Engineer: The target is a 50S ribosomal protein L7ae family protein from Thermotogota: MGFEGYYEIKKDQELAGFLGIAAKTKKIVVGKDHIKSYLKTPKITKKLLILACDISEGQKKDWMHRGSYAGAKILYLCHTPKTLLAKAIGKTEVSAVAIADDRLIDGLVAKLGLS

The starting minibinder is: SNSDIATLRSLLRQLKEAFESGDEANDPAIAGIAPAIFSVLDRISQSGEDAEPIFRWTDETLREIAEEADEESQ

A model of the two together, with the target as the first chain:
């Protein structure tokens, strides 16, 4: 039985600082093809994907399937639309962001109280 | 815990100063400081103490640092 790593995050407005620093230190992955490649990379031992609240249902299901298969944690941000998620990382519009750093993932997991 | 909080403050100040120096995001000091901040937060969270105010304050501080760096970006 696989581990279910899907979380709905209600205090998502407190993440902008973490995401901004992750972007400034070049530890984020954006773009559908780049995130798919990140999820398929065996050397990446910890995988975490962040979804905007207004992502389409089709895109959400696709990321949940791919993320679950890859053993990733998936954070659905309940109050952060694509425009605000993009602003936090210095982009214009982004529906999904992955974190490519184990220590950043550990810190975020600890901050949010995830097991 | 007080030692971890002092370390956190020092790392946040160092991060802010690194961005204000005008160097790019590839500055080796910046690349090492952010993971160190998260390591300290992880240590605080495992101590069993009331860590939530520290996390909130840290996130606000990081957001301000990131916003100020955007203003100085060329």

How does it sit on the target?

Analyst: The binder has three helices, and the prediction cannot place it reliably on the target. Nothing here has been assayed, so every structure and every effect on binding is computed.

Engineer: Should I expect D59H to leave binding intact, or change it?

Analyst: Change it for the worse, by prediction. Histidine replaces a small acid on binder helix 3 with a bulkier, mostly neutral ring. Neither version settles on the target, so contacts cannot explain the drop. The starting design remains the current lead.

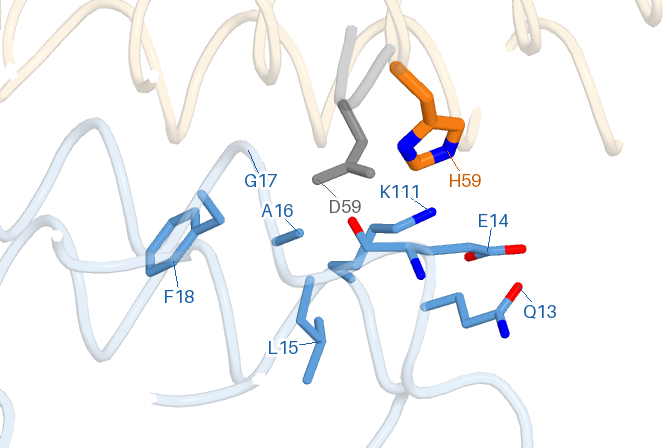
Binder D59H near target E14, G17 and F18, with the old side chain gray, the new one orange and target residues blue. Throughout, dashed lines are the polar contacts of just the one model drawn; the discussion ignores those that don't recur across predictions.

Engineer: What would you expect V40T to do to the strength of binding, if anything?

Analyst: Strengthen it greatly, the prediction says, and the binder now has a defined pose. Yet T40, on helix 2, makes no consistent contact with the target. Threonine keeps valine's branched shape but swaps a methyl for a hydroxyl, so it may act indirectly, through the binder's own structure. This design becomes the current lead.

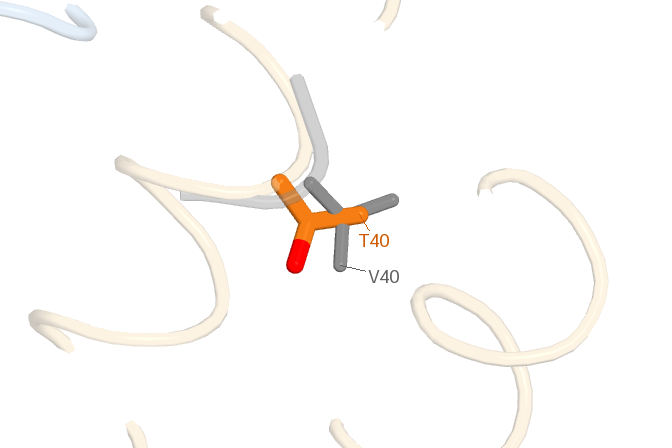
Binder V40T, with no target residue near enough to draw.

Engineer: Is the design with R56E and D70S an improvement over the current lead?

Analyst: No, it is predicted to be a long step backward. On helix 3, binder R56 forms a salt bridge with target E14, and binder D70 forms one with target K24. The substitutions reverse the first charge and remove the second, and the pose is lost. Either could be responsible.

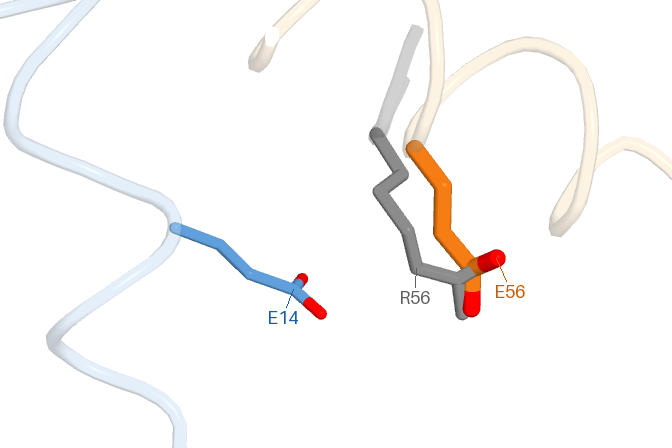
Binder R56E beside target E14.

Engineer: How would A25P with D42E change the interaction?

Analyst: It would weaken it sharply in the model, leaving no reliable placement. Both are on helix 2, where binder A25 grazes target K26 and binder D42 rests on target A110, near the like-charged D106. Glutamate keeps that repulsive charge, and proline may distort the helix, but their effects cannot be separated.

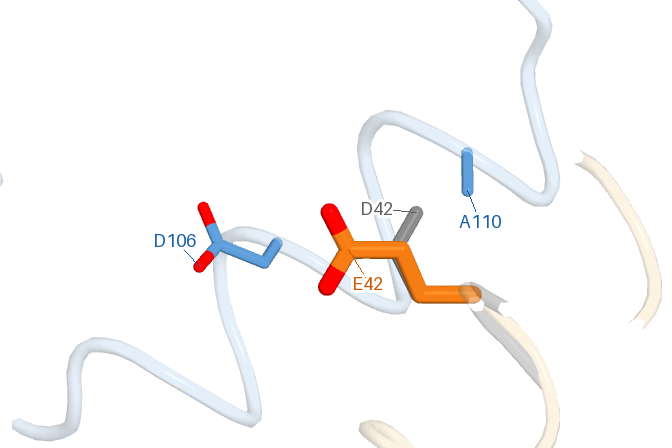
Binder D42E beside target D106 and A110.

Engineer: Rate D59T as positive, negative or null for affinity.

Analyst: Strongly negative, as predicted. In the current lead, binder D59 lies against target E14, L15 and F18 and hydrogen-bonds to the backbone of A16, G17 and F18. A carboxylate suits the exposed backbone NH groups at the start of a helix. With threonine the pose dissolves, and I infer that neither it nor histidine caps that helix as well.

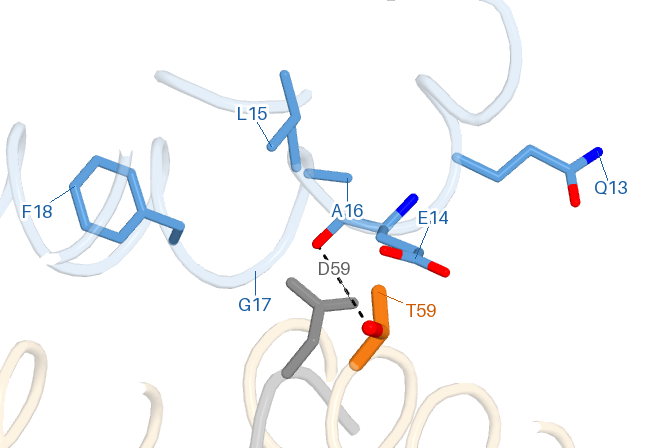
Binder D59T beside the target stretch from Q13 to F18.

Engineer: Would F19M leave binding intact, or change it?

Analyst: The prediction changes much for the worse. Binder F19, on helix 1, lies against target I21 and K24. Methionine is also hydrophobic, but it is flexible and lacks the ring's broad face, which may be why the binder no longer finds a definite position.

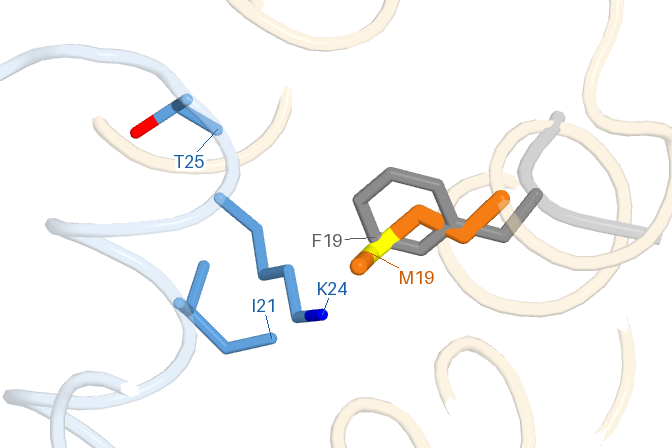
Binder F19M beside target I21, K24 and T25.

Engineer: What would F19M together with F38M do to binding strength?

Analyst: Probably weaken it severely, with no dependable pose. Binder F38, on helix 2, nestles among target F18, L104, G107 and L108, a hydrophobic patch suited to an aromatic ring. But F19M alone already loses the pose, so this design says little about F38M itself.

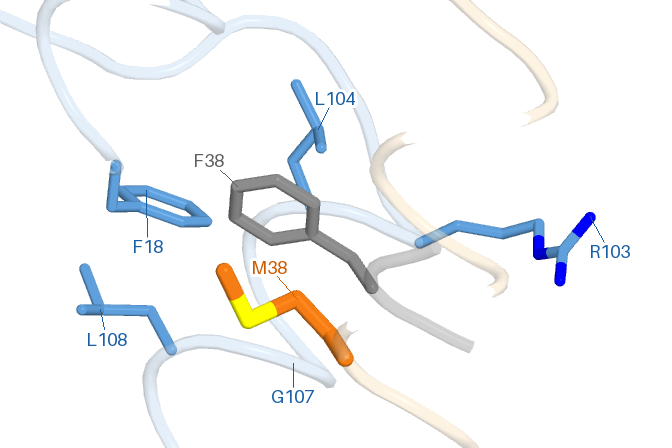
Binder F38M beside target F18, L104, G107 and L108.

Engineer: Does P28D improve on the current lead?

Analyst: No, it is a large predicted setback, and the placement becomes uncertain. Binder P28, early in helix 2, has no regular target partner, so contacts offer no explanation. Proline's rigidity may help hold the binder's shape there.

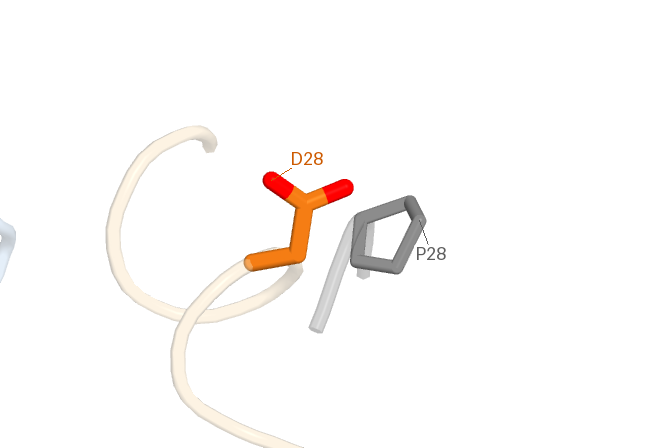
Binder P28D, with the variant laid onto the earlier design's pose and no target residue near enough to draw.

Engineer: How would A31V change the interaction?

Analyst: It is expected to weaken it greatly. Binder A31, on helix 2, only brushes target K27, and with valine the pose is lost. A branched side chain may crowd this edge or suit the helix less well, though so light a contact settles little.

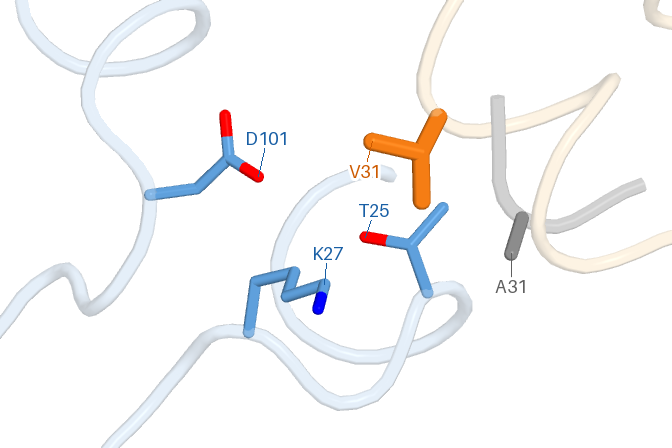
Binder A31V beside target T25, K27 and D101.

Engineer: How do you rate A25Q with S39Y for affinity?

Analyst: Heavily negative, most likely. Binder A25 and S39, both on helix 2, just reach target K26 and R103 respectively. Larger side chains at these margins leave the binder without a settled position. Crowding is possible, but I cannot assign it to either substitution.

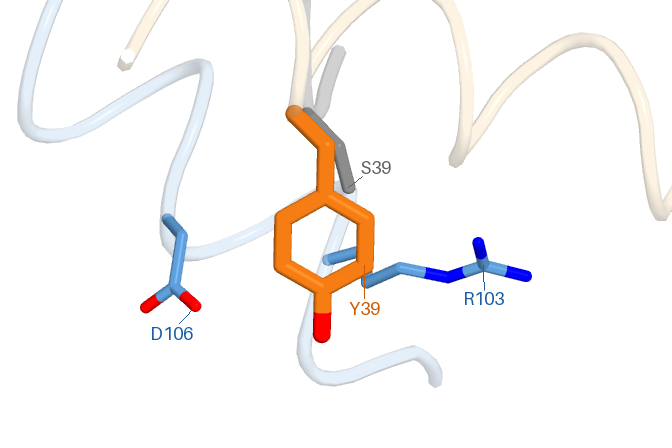
Binder S39Y near target R103 and D106, with the variant laid onto the earlier design's pose.

Engineer: Should I expect R56D to preserve binding or alter it?

Analyst: Alter it, much for the worse in the prediction. Binder R56 lies along target E14 and pairs with its charge, whereas aspartate is short and would repel it. Reversing this charge loses the pose even with binder D70 intact, which suggests that the salt bridge matters.

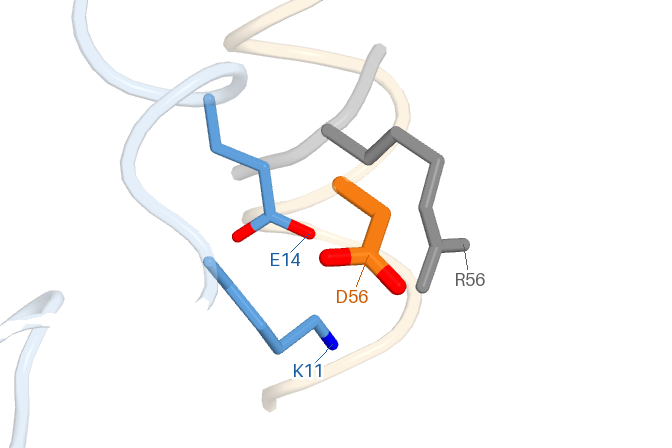
Binder R56D beside target K11 and E14.

Engineer: What do you expect from G32D with A66L?

Analyst: Stronger predicted binding. On helix 2, binder G32 only skims target R103, while D32 forms a salt bridge with it. On helix 3, binder A66 touches just target K24, while L66 also covers G20 and I21. Elsewhere, binder E52 loses its salt bridge to target K11, binder D59 leaves target L15, and binder A69 leaves target K24. The new charge pair and wider hydrophobic contact plausibly outweigh those losses, though neither substitution can take sole credit. Both carry forward in the current lead.

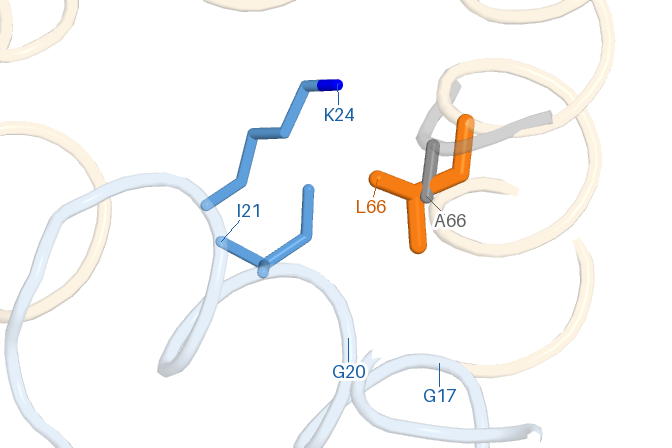
Binder A66L beside target G17, G20, I21 and K24.

Engineer: On this background, is P28D an improvement?

Analyst: No, it again falls far behind in the prediction, although a pose survives. Neither residue at position 28 contacts the target consistently. Binder E52 regains target K11 and binder D42 moves away from target D106, but binder A34 loses target T25 and binder F38 loses target L108. That fits an indirect role for proline in positioning helix 2.

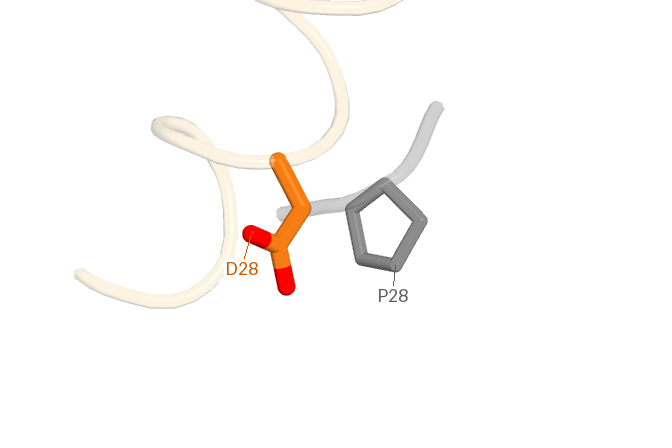
Binder P28D, with the old binder laid onto the new pose and no target residue near enough to draw.

Engineer: How would F55Y change the interaction?

Analyst: It would weaken it, according to the model. Binder F55, on helix 3, fits against target F18, A110 and K111, whereas tyrosine keeps only K111. Binder A34 also loses target T25, and binder D42 parts from target D106. The added hydroxyl seems poorly suited to this largely nonpolar spot.

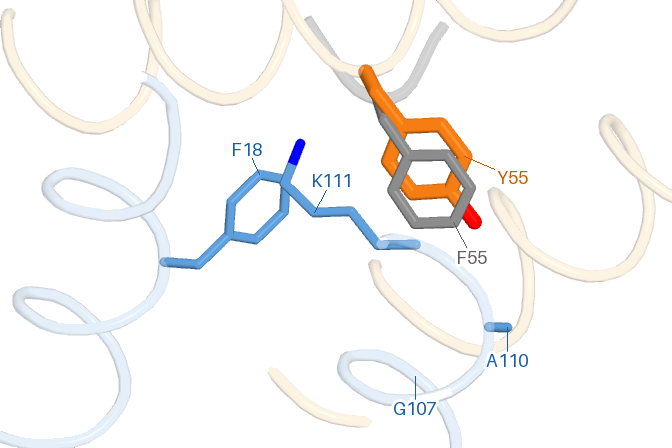
Binder F55Y beside target F18, G107, A110 and K111.

Engineer: Is F38W with D42I positive, negative or null for affinity?

Analyst: Very negative, by prediction, with no trustworthy pose. Tryptophan may be too large for the space binder F38 fills among target F18, L104, G107 and L108. Isoleucine removes binder D42's repulsion with target D106, but puts a hydrophobic group beside that charge. Either could contribute.

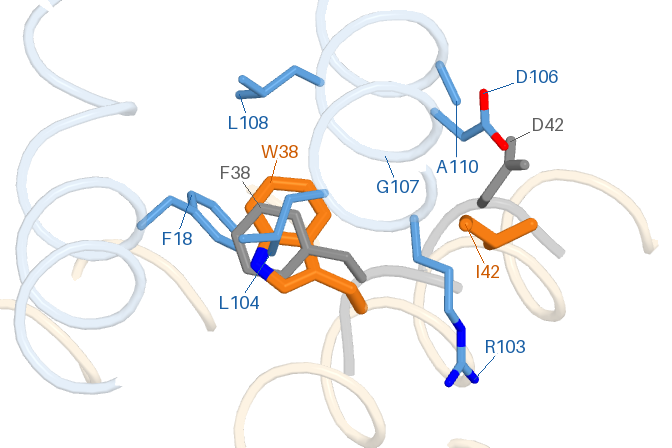
Binder F38W and D42I beside target F18, L104, D106, G107, L108 and A110.

Engineer: Would binding stay intact with F55Q?

Analyst: No, it is predicted to deteriorate badly, and the binder loses its place. Glutamine replaces the ring that meets target F18, A110 and K111 with a polar amide. Together with the tyrosine result, this suggests the position needs a nonpolar aromatic side chain.

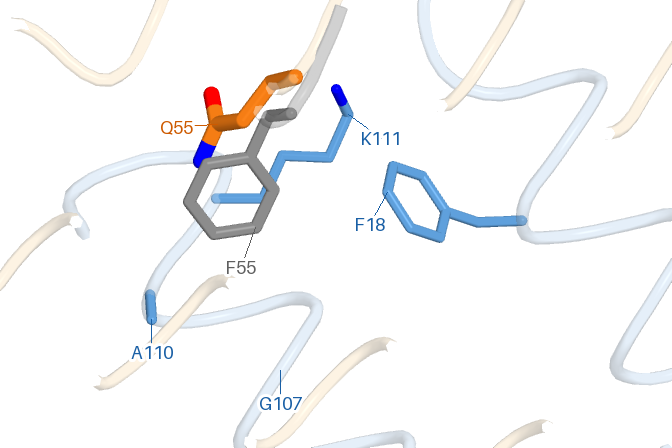
Binder F55Q beside target F18, G107, A110 and K111.

Engineer: What would L62Y with L66G do to the strength of binding?

Analyst: Probably weaken it drastically, leaving the placement unresolved. On helix 3, binder L62 covers target G17, F18 and I21, and binder L66 covers target G20, I21 and K24. Tyrosine may overfill the first site, while glycine empties the second and can loosen the helix. Their shares of the loss are unknown.

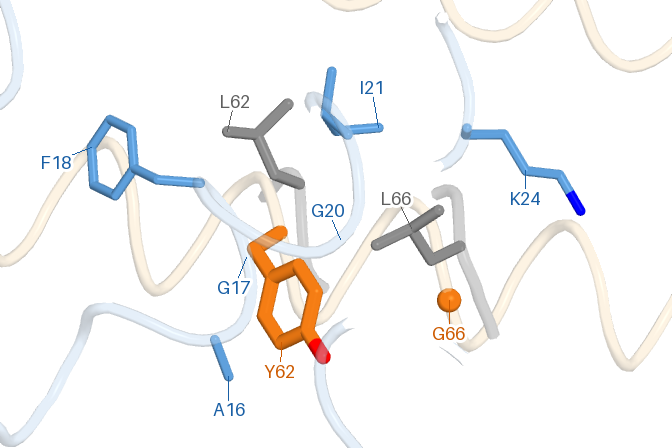
Binder L62Y and L66G beside target G17, F18, G20, I21 and K24, with the variant laid onto the earlier design's pose.

Engineer: Is D42K an improvement over the current lead?

Analyst: Yes, a predicted improvement. Binder D42 sits against target D106, acid beside acid. Lysine forms a salt bridge with D106 and also lies against target A110. Turning repulsion into attraction is the likely reason, and neither glutamate nor isoleucine could supply that positive charge. D42K joins the current lead.

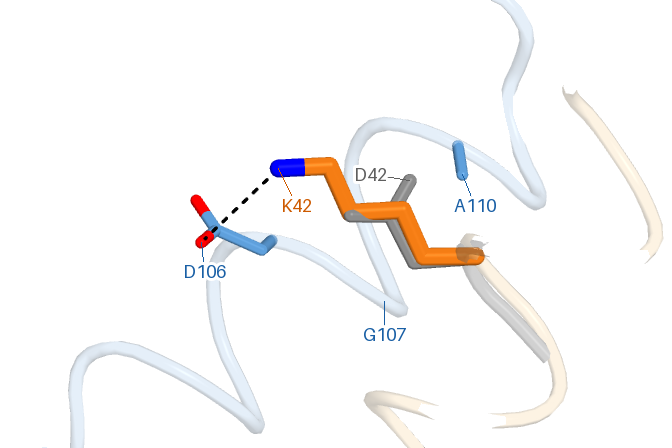
Binder D42K beside target D106, G107 and A110.

Engineer: How would A31V with L62I change the interaction?

Analyst: It would weaken it in the model, and the pose shifts. Binder A31 lightly touches target T25 and K27, while V31 presses on both and reaches R103 and L104. Binder I62 keeps target G17 and I21 but loses F18. Binder E24 gains a salt bridge to target K26, and binder D27 and A34 pick up target T25 and I21 respectively. However, binder F19, F38 and L41 lose target I21, L104 and F18 respectively. Gains at the edge appear to cost central hydrophobic packing, though the cause could be either substitution. Neither is kept.

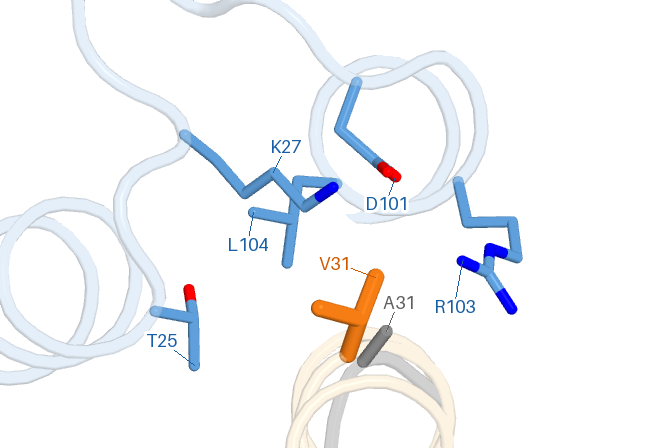
Binder A31V beside target T25, K27, R103 and L104, with the old binder laid onto the new pose.

Engineer: Which design is best overall?

Analyst: The one carrying V40T, G32D, A66L and D42K. It is predicted to bind far better than the start, with a confidently modelled interface. Its sequence is: SNSDIATLRSLLRQLKEAFESGDEANDPAIADIAPAIFSTLKRISQSGEDAEPIFRWTDETLREILEEADEESQ

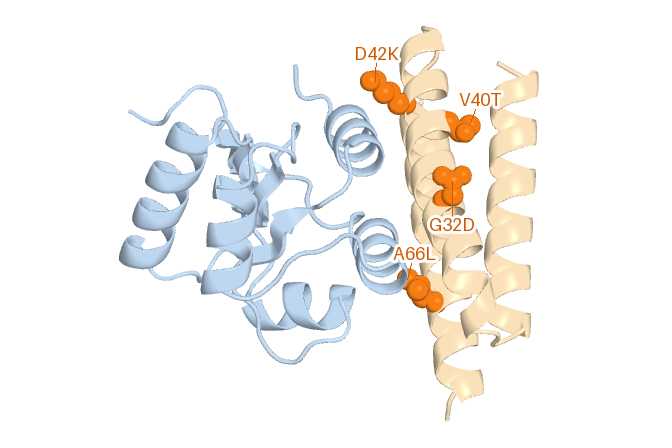
The final complex, with the target pale blue, the binder pale orange and side chains that differ from the start as orange spheres.

Engineer: What does this target want from a binder?

Analyst: The predictions favor a hydrophobic center ringed by matching charges. Target F18 is met by binder F38, L41, F55, T58 and L62, and target I21 by binder L15, F19, L62 and L66. Phenylalanine is preferred at binder positions 19 and 55. F38 and the leucines at 62 and 66 also look well suited, though they were only changed in pairs.

Around that center, the predictions favor aspartate at binder position 59 for the target backbone at G17 and F18, and positive side chains at 42 and 56 for target D106 and E14. Binder D32 and D70 complement target R103 and K24, with less direct evidence. Binder T40 and P28 are worth keeping despite having no lasting target contact.

They argue against like charges facing each other, polar groups at binder position 55, and extra bulk at position 31 or other edge contacts won at the expense of the hydrophobic center.